Designing an antibody Fv against YloU

A surface that mixes small nonpolar side chains with charged ones poses an awkward problem: a binder must cover the greasy parts without leaving polar groups buried and unpaired. This site on the alkaline shock family protein YloU from Actinomycetes, formed largely by helices and adjoining loops, was such a surface. All structures and outcomes here were computed, and none should be taken as an experimental observation.

Target sequence, possibly a single domain: MTSAATELAGVTARPEATELPGATTIDERVVRRIAARAATEVAGVEPDVRVRAEVVGTGATLHVRLPVRYPSPVARVTDACRAHLIARTEALTGLTVPRVDIEVSAMVPEPPERRVR

Starting Fv: VH: DVQLQESGPSLVKPSQTLSLTCSVTGDSISSGIWSWIRKFPGNRLEYMGYVNLFGLTNYNPSLKSRISITRDTSKNQYYLDLNSVTTEDTATYYCANQVYGYWGQGTLVTVSA VL: DIVLTQSPATLSVTPGNSVSLSCRASQSVEYMLHWYQQKSHESPRLLIKYATLRASGIPSRFRGRGRGTRFRLSINSVETEDFGMYFCQQRFSDVQTFGGGTKLEIK

Structure prediction before any mutation:
């Protein structure tokens, strides 16, 4: 049986409430995967999002290299992405996300419309 | 629709353990975070703690020596145990998924001799 | 702990008029500020999440703004169903905290 919860739990699954601090924290690689996937859900974000995550205690800082579709409004896309990453990360992990640093890595033009049939 | 419902005693004596159950329908407690929050007389709200999708907990440090949050995913329930209560623990207790805004109706627990 | 100070403590308004409620944090909480409404004998109702995003089903007359330490909840054209208590909450720090509330009452 494989599921997102099972895959994530295999890294940090522990008995409730009694683990040492740090030993029960969520793996930064899991946070990175969650955030990168969440970023692709935002309108105007192109594939190939790269994320670094730093987890300290119950907080996470995200550093995002974000390819944006031209001619999307960059500020609107990055604001939407920041909000979505914060919400998604908290929803899945319980970590607060006090800082999201977004760097626009590319402005990707929409390719010309191709003939369909 | 997601529903949460608190259950447990409405009266607890000082020094005993307050134990509450949150029953969840319409969603699985195996995903997301599930919290306990209480409201004191005078409208002060206090975060108590949560359990996340991995079964890991976070507790308000003011309660950390007295609180335990556990879950039973087969029953889709999670639990609050608060040890060594005093009259200052008299409050309305809520279970909640705060991120999605799902709250139980609340249960008043009075601590008195 | 991060202290959230809500003002005013009570706000009297005639239905149809607009109001603005304040929440000030003792230190920056970035966007991690949420607003709830609570009517008598009801559970808190999530209105605004992450400072500016309306929760599902929340009417557009509710609008949140702010970042860092200063936040406001605006209610455009208050309706009779809007009277009750309003709380802000931060989930920025390890210890989540709530404001003391603003009571919105009919003038």
């Amino acid at each position: 049986m494989t599921s997102a919860a099972t895959e994530l739990a295999g890294v940090t699954a522990r008995p409730e409430a009694t683990e040492l601090p740090g030993a029960t924290t969520i793996d930064e690689r899991v946070v990175r995967r969650i955030a990168a996937r969440a970023a692709t859900e935002v309108a105007g974000v192109e594939p190939d999002v790269r994320v670094r995550a730093e987890v300290v205690g119950t907080g996470a800082t995200l550093h995002v290299r974000l390819p944006v579709r031209y001619p999307s409004p960059v500020a609107r896309v990055t604001d939407a992405c920041r909000a979505h990453l914060i919400a998604r990360t908290e929803a899945l992990t319980g970590l607060t996300v006090p800082r999201v640093d977004i760097e626009v890595s590319a402005m990707v033009p929409e390719p010309p419309e191709r003939r369909v049939r | 629709d997601v529903q949460l419902q608190e259950s447990g005693p409405s009266l607890v004596k000082p020094s005993q353990t307050l134990s509450l159950t949150c029953s969840v329908t319409g969603d699985s407690i195996s995903s997301g975070i599930w919290s306990w929050i209480r409201k004191f007389p005078g409208n002060r709200l206090e975060y108590m703690g949560y359990v996340n999708l991995f079964g890991l907990t976070n507790y308000n440090p003011s309660l950390k020596s007295r609180i335990s949050i556990t879950r039973d995913t087969s029953k889709n329930q999670y639990y609050l145990d608060l040890n060594s209560v005093t009259t200052e623990d008299t409050a309305t207790y809520y279970c909640a998924n705060q991120v999605y805004g799902y709250w139980g109706q609340g249960t008043l627990v009075t601590v008195s001799a | 702990d991060i202290v959230l100070t809500q003002s005013p403590a009570t706000l009297s308004v005639t239905p149809g008029n607009s109001v603005s409620l304040s929440c000030r944090a003792s230190q920056s909480v970035e966007y991690m500020l949420h607003w709830y409404q609570q009517k008598s004998h009801e559970s808190p109702r999530l209105l605004i999440k992450y400072a500016t995003l309306r929760a599902s089903g929340i009417p557009s007359r509710f609008r949140g703004r702010g970042r860092g330490t200063r936040f406001r909840l605006s209610i455009n054209s208050v309706e009779t169903e809007d009277f009750g208590m309003y709380f802000c909450q931060q989930r920025f720090s390890d210890v989540q905290t709530f404001g003391g509330g603003t009571k919105l009452e009919i003038k």

Binder residues carry H: or L: for the heavy or light chain, and target residues have no prefix. Numbering is sequential along each chain and follows no antibody scheme. Each variant was compared with the parent sequence, the best design up to that point.

1. H:Val99 to Met, in CDR-H3, ranked worse. Valine had packed against the target's helical Glu90 and Ala91, whereas the methionine variant could not be placed reliably. A longer, more flexible side chain may have fitted poorly so close to the helix.

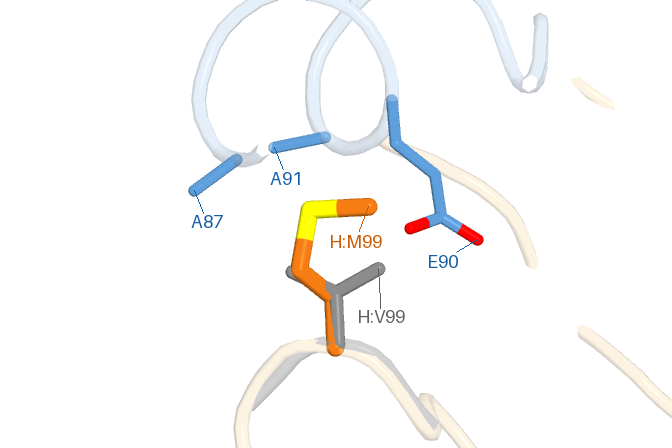
H:Val99 to Met, overlaid on the parent pose near Ala87, Glu90 and Ala91, with the old side chain gray, the new one orange and target residues blue. Here and below, any dashes link polar atoms that lie close in one sampled model; some don't hold up in repeat predictions, and the text doesn't count them.

2. H:Val99 to Ile also ranked worse. Isoleucine kept valine's branching at the beta carbon and added just one carbon, yet the binding geometry became uncertain, leaving no contacts to explain the decline.

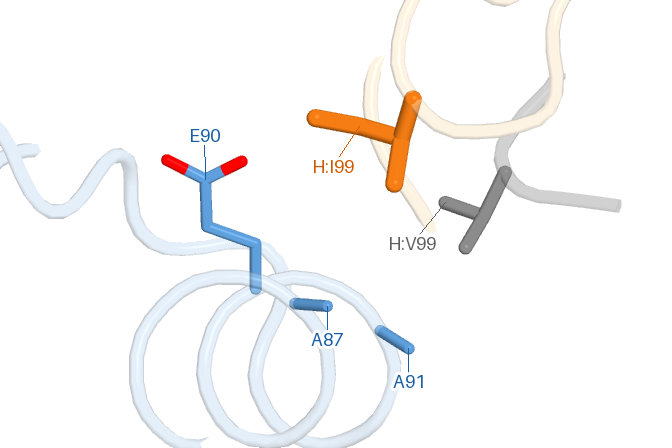
H:Val99 to Ile beside Ala87, Glu90 and Ala91.

3. L:Glu30 to Pro, in CDR-L1, left the ranking about the same. Glutamate had only grazed Pro98, and proline found no consistent partner. Neighboring L:Tyr31 gained packing on Ile86 and a hydrogen bond to the Val97 backbone, without a net benefit.

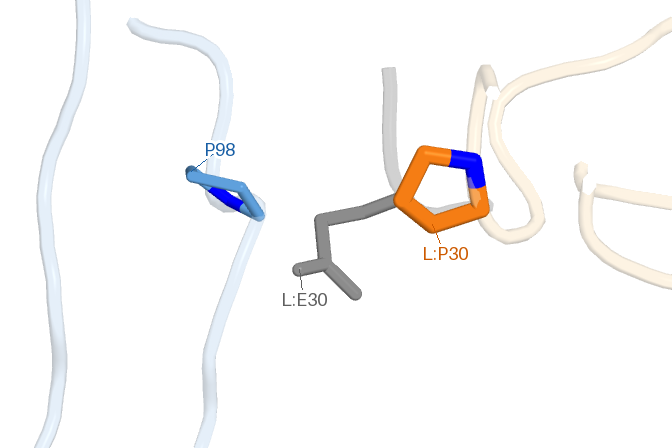
L:Glu30 to Pro near Pro98.

4. With L:Asp94 to Glu, in CDR-L3, the variant ranked level with the parent sequence. The longer acid turned a marginal contact with Thr58 into a hydrogen bond. However, the pose shifted: H:Tyr50 lost its packing and backbone hydrogen bond at Gly94, and H:Asn52 lost its bond to the Thr93 backbone. Gain and losses plausibly cancelled.

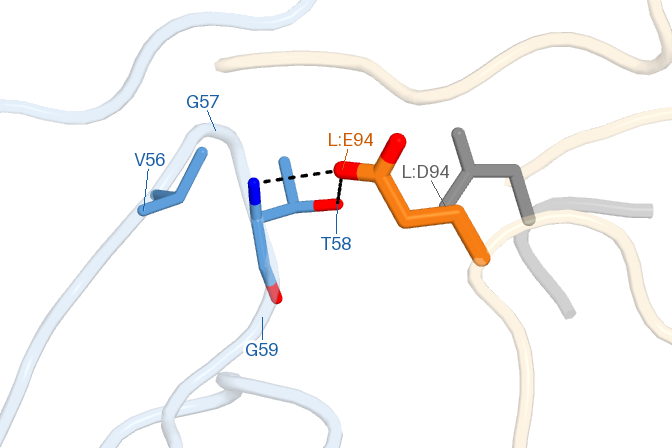
L:Asp94 to Glu beside Val56, Gly57, Thr58 and Gly59.

5. H:Gly32 to Leu, in CDR-H1, ranked far better and became the parent sequence. Glycine, lacking a side chain, had scarcely reached Ala91, while leucine packed against it. The Fv repositioned, forming backbone-to-backbone hydrogen bonds from H:Ile33 to Ala91 and from H:Leu53 to Leu92, and H:Val99 now reached Ala87. The H:Tyr50 bond to Gly94 and the packing of L:Phe92 on Pro98 were lost. Filling the gap over the alanine probably helped seat both heavy-chain loops against the helix.

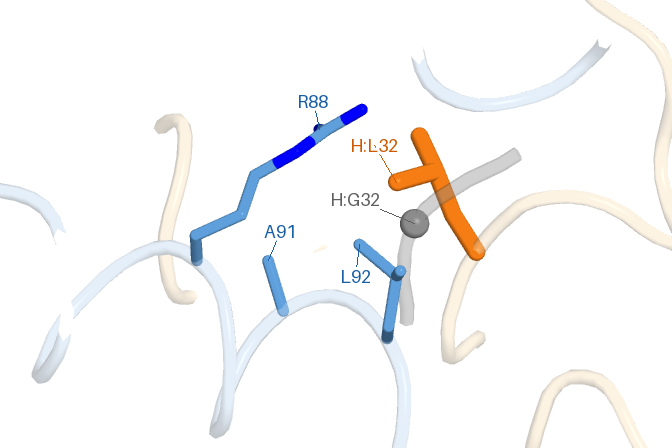
H:Gly32 to Leu with Arg88, Ala91 and Leu92.

6. H:Tyr100 to Ser, in CDR-H3, ranked far worse. Tyrosine had packed on Ala91 and hydrogen-bonded to Arg88, and with serine no dependable arrangement emerged. Serine retained a hydroxyl but presumably lacked both the reach and the ring surface to do those jobs.

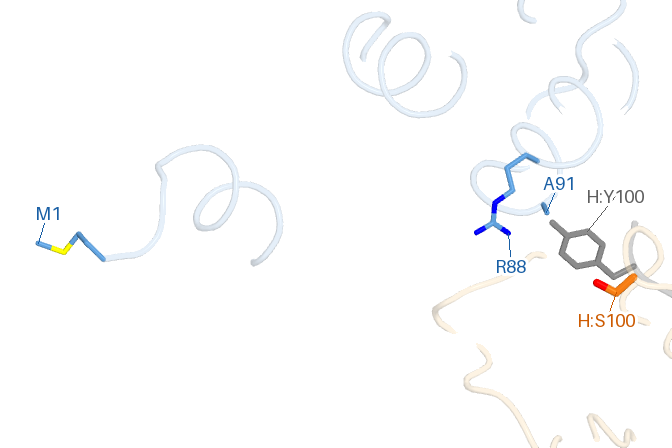
H:Tyr100 to Ser near Met1, Arg88 and Ala91.

7. The variant carrying H:Ile33 to Glu, in CDR-H1, ranked far worse. Isoleucine had packed on Ala91 while its backbone bonded to that same residue. Glutamate left the model unsure where the Fv sat. Burying a carboxylate on this nonpolar patch, not far from the target's own Glu90, was probably costly.

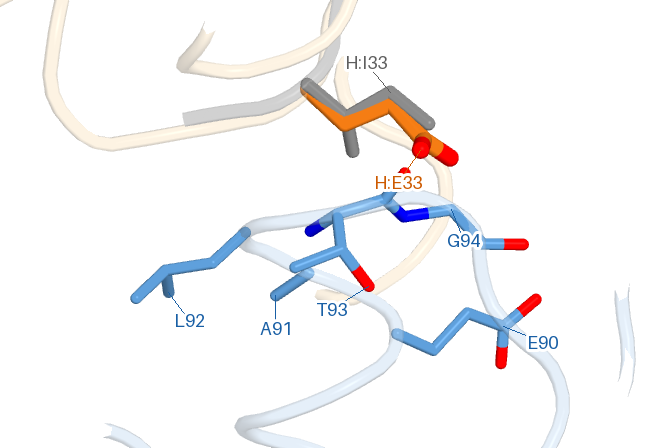
H:Ile33 to Glu, overlaid on the parent pose beside target residues Glu90 through Gly94.

8. H:Leu53 to Tyr, in CDR-H2, made little difference to the ranking. Tyrosine preserved the backbone bond and packing with Leu92 but gave up Thr93. Elsewhere, H:Phe54 gained packing on Ile26 and L:Asp94 lost a hydrogen bond to Thr58. The position evidently had room for a ring.

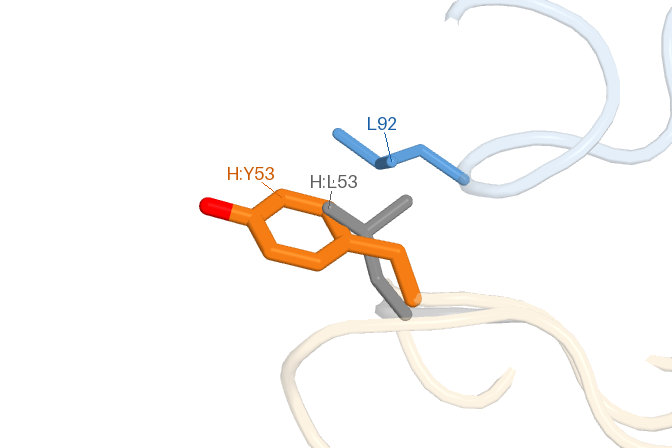
H:Leu53 to Tyr beside Leu92, with the old binder overlaid on the new pose.

9. H:Val99 to Tyr ranked worse. The ring still met Glu90 and Ala91 but missed Ala87, and the Fv moved. H:Leu32 lost its packing on Ala91, H:Ile33 its backbone bond there, and H:Asn52 its packing on Thr93. The extra bulk seemed to lever neighboring loops away.

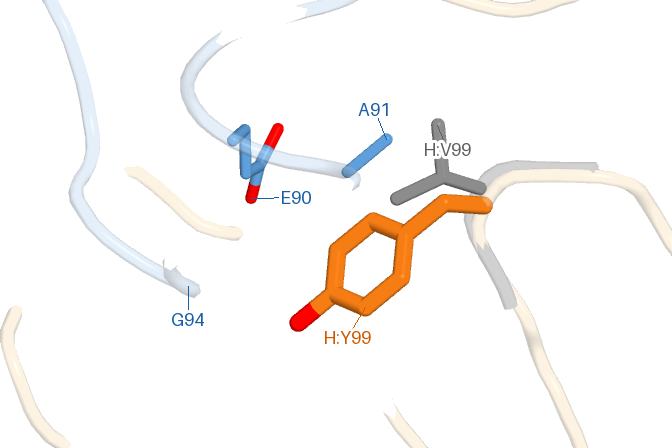
H:Val99 to Tyr near Glu90, Ala91 and Gly94, with the old binder overlaid on the new pose.

10. H:Val99 to Leu ranked far worse. Valine's packing across Ala87, Glu90 and Ala91 gave way to an unresolved placement. Both residues are hydrophobic, so shape was the likelier cause: leucine branches one carbon farther from the backbone.

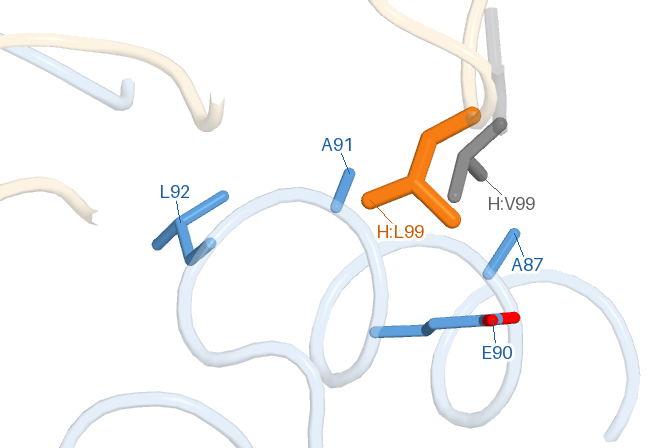
H:Val99 to Leu, overlaid on the parent pose near Ala87, Glu90, Ala91 and Leu92.

11. After L:Phe92 to Ser, in CDR-L3, the ranking was essentially unchanged. In this parent sequence the ring only brushed Thr96 and Pro98, and serine still brushed Thr96. Removing a large side chain apparently cost little when it had covered so little of the target.

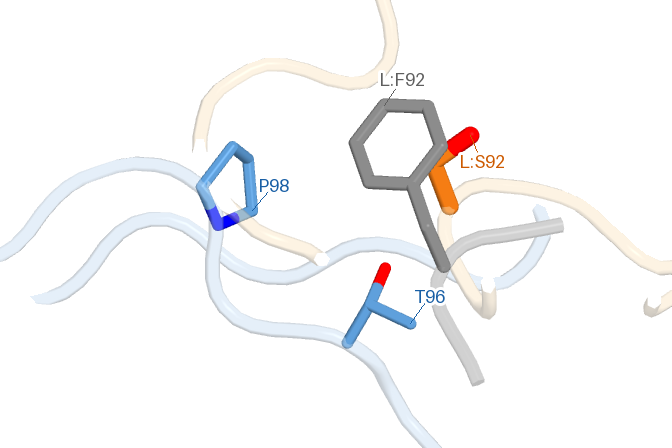
L:Phe92 to Ser near Thr96 and Pro98.

12. L:Tyr50 to Asn, in CDR-L2, ranked worse. Tyrosine had lain against Ile86 and Ala87 and hydrogen-bonded to Glu90, while asparagine kept only a faint contact with Ile86. A nonpolar ring with a polar tip likely suited this mixed stretch of helix, which the short amide could not span.

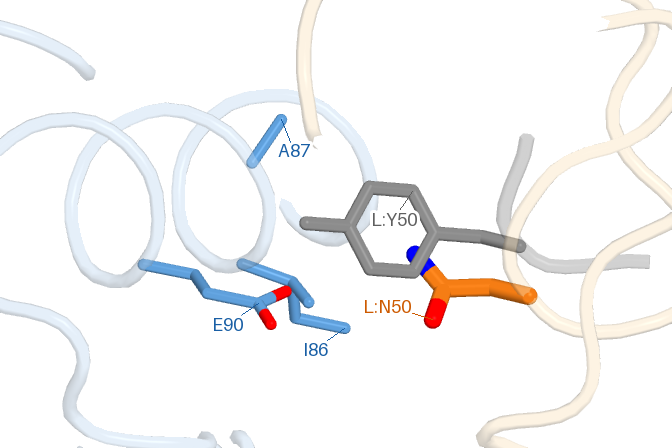
L:Tyr50 to Asn facing Ile86, Ala87 and Glu90.

13. H:Ile33 to Leu ranked better and was carried forward. The backbone bond to Ala91 survived, side-chain packing moved from Ala91 to Leu92, and H:Asn97 gained a hydrogen bond to the Ala91 backbone. Unlike glutamate, leucine kept the position nonpolar, and its different branching may have allowed a closer fit.

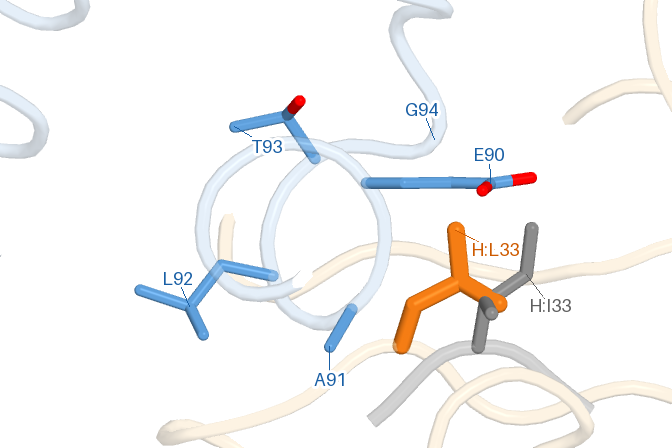
H:Ile33 to Leu beside target residues Glu90 through Gly94.

14. L:Leu53 to Met, in CDR-L2, ranked about even with the parent sequence. Methionine packed on the helical Ala83, which leucine had hardly reached. That small patch perhaps repaid no more than the cost of ordering a flexible side chain.

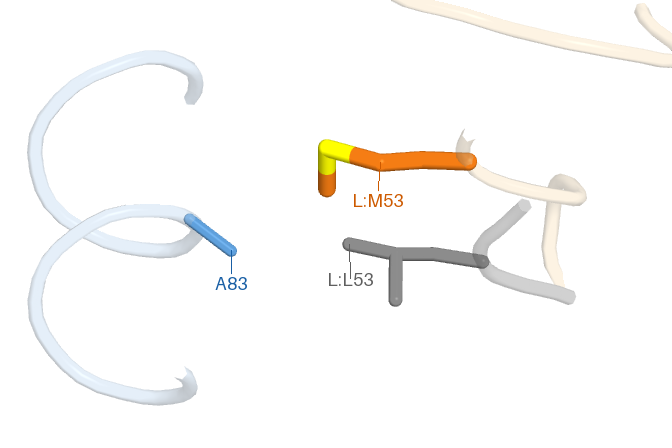
L:Leu53 to Met beside Ala83.

15. H:Val99 to Ile, now in a parent sequence containing H:Leu32 and H:Leu33, ranked about the same. Isoleucine matched valine's packing on Ala87, Glu90 and Ala91. The same mutation had ranked worse in the starting design, so tolerance of the extra carbon appeared to depend on the surrounding loops.

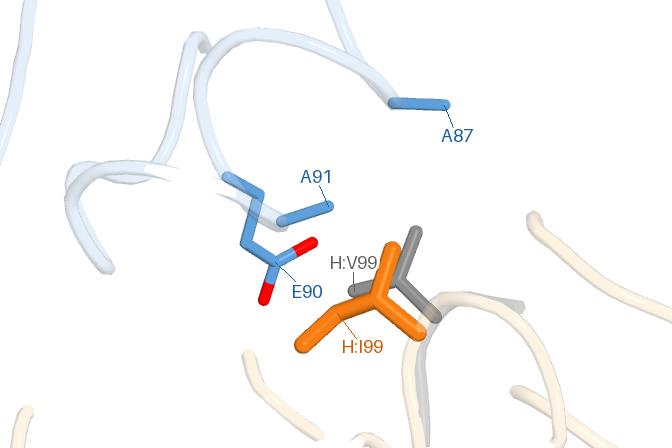
H:Val99 to Ile against Ala87, Glu90 and Ala91.

16. H:Leu53 to Ile ranked better, giving a new parent sequence. Isoleucine retained the backbone bond and packing with Leu92 and, like tyrosine earlier, dropped the contact with Thr93. These contacts did not explain the gain, although beta branching might have steadied the loop's backbone.

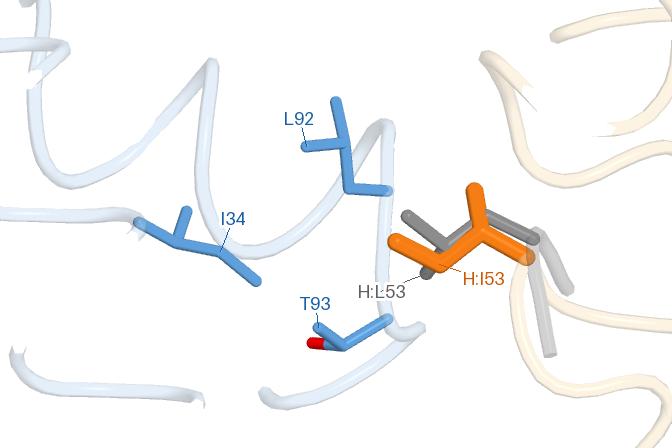
H:Leu53 to Ile near Ile34, Leu92 and Thr93.

17. H:Asn52 to Thr, in CDR-H2, ranked far worse. Both residues packed on Thr93, but only asparagine hydrogen-bonded to its backbone. The pose changed, H:Leu33 came off Leu92, and H:Asn97 lost its bond to Ala91. The amide had probably helped align this group of contacts, a role the shorter threonine could not fill.

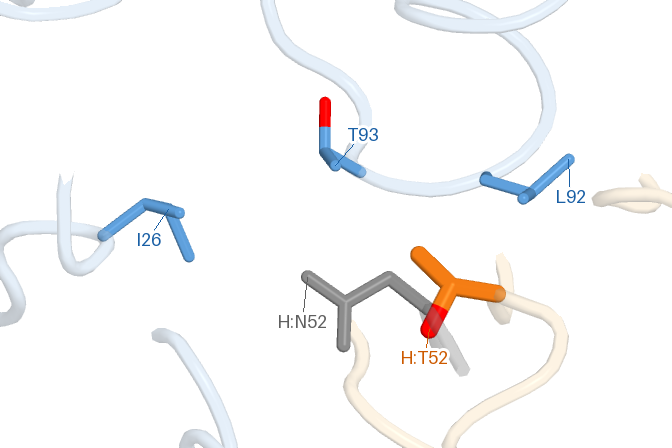
H:Asn52 to Thr near Ile26, Leu92 and Thr93.

18. H:Tyr59 to Met, in CDR-H2, ranked neither better nor worse. Tyrosine had merely skimmed Glu19 in a target loop, and methionine made no lasting contact. Although the pose shifted, this peripheral side chain seemed to matter little.

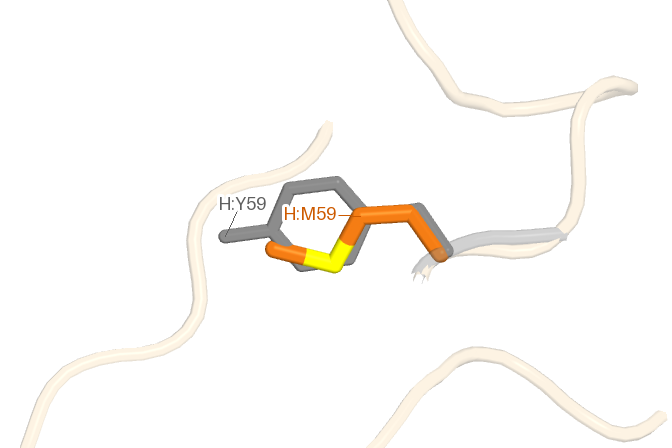
H:Tyr59 to Met, with the old binder overlaid on the new pose and no target residue close enough to show.

The best design was variant 16, combining H:Gly32 to Leu, H:Ile33 to Leu and H:Leu53 to Ile. It ranked far better than the start, and its interface was predicted with confidence.

Final Fv: VH: DVQLQESGPSLVKPSQTLSLTCSVTGDSISSLLWSWIRKFPGNRLEYMGYVNIFGLTNYNPSLKSRISITRDTSKNQYYLDLNSVTTEDTATYYCANQVYGYWGQGTLVTVSA VL: DIVLTQSPATLSVTPGNSVSLSCRASQSVEYMLHWYQQKSHESPRLLIKYATLRASGIPSRFRGRGRGTRFRLSINSVETEDFGMYFCQQRFSDVQTFGGGTKLEIK

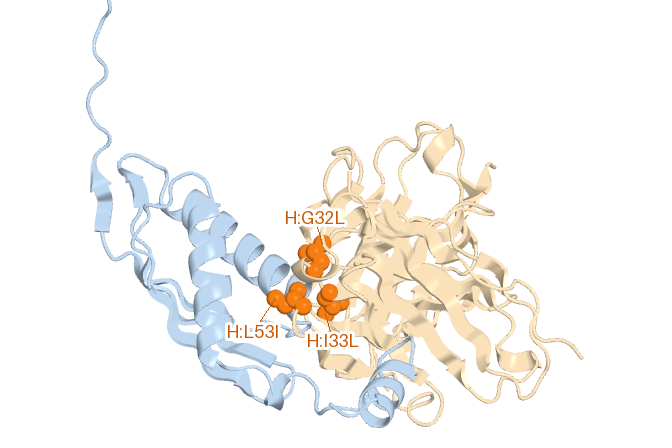
The final complex, with the target pale blue, the binder pale orange and side chains that differ from the start as orange spheres.

The predictions favored a binder centered on the helical stretch from Ile86 to Thr93. Ala91 and Leu92 were best served by aliphatic side chains, namely H:Leu32, H:Leu33 and H:Ile53, the last two also making backbone hydrogen bonds. The amides of H:Asn52 and H:Asn97 paired with the target's backbone. A compact, beta-branched residue suited H:99, while tyrosines at H:100 and L:50 combined packing with hydrogen bonds to Arg88 and Glu90. L:Arg91 formed a salt bridge with Glu90, though it was never varied.

The predictions argued against an acid at H:33, long or bulky side chains at H:99, shrinking either of those tyrosines, and giving up the H:Asn52 amide. Mutations at the rim, including those that added a contact, brought no clear gain.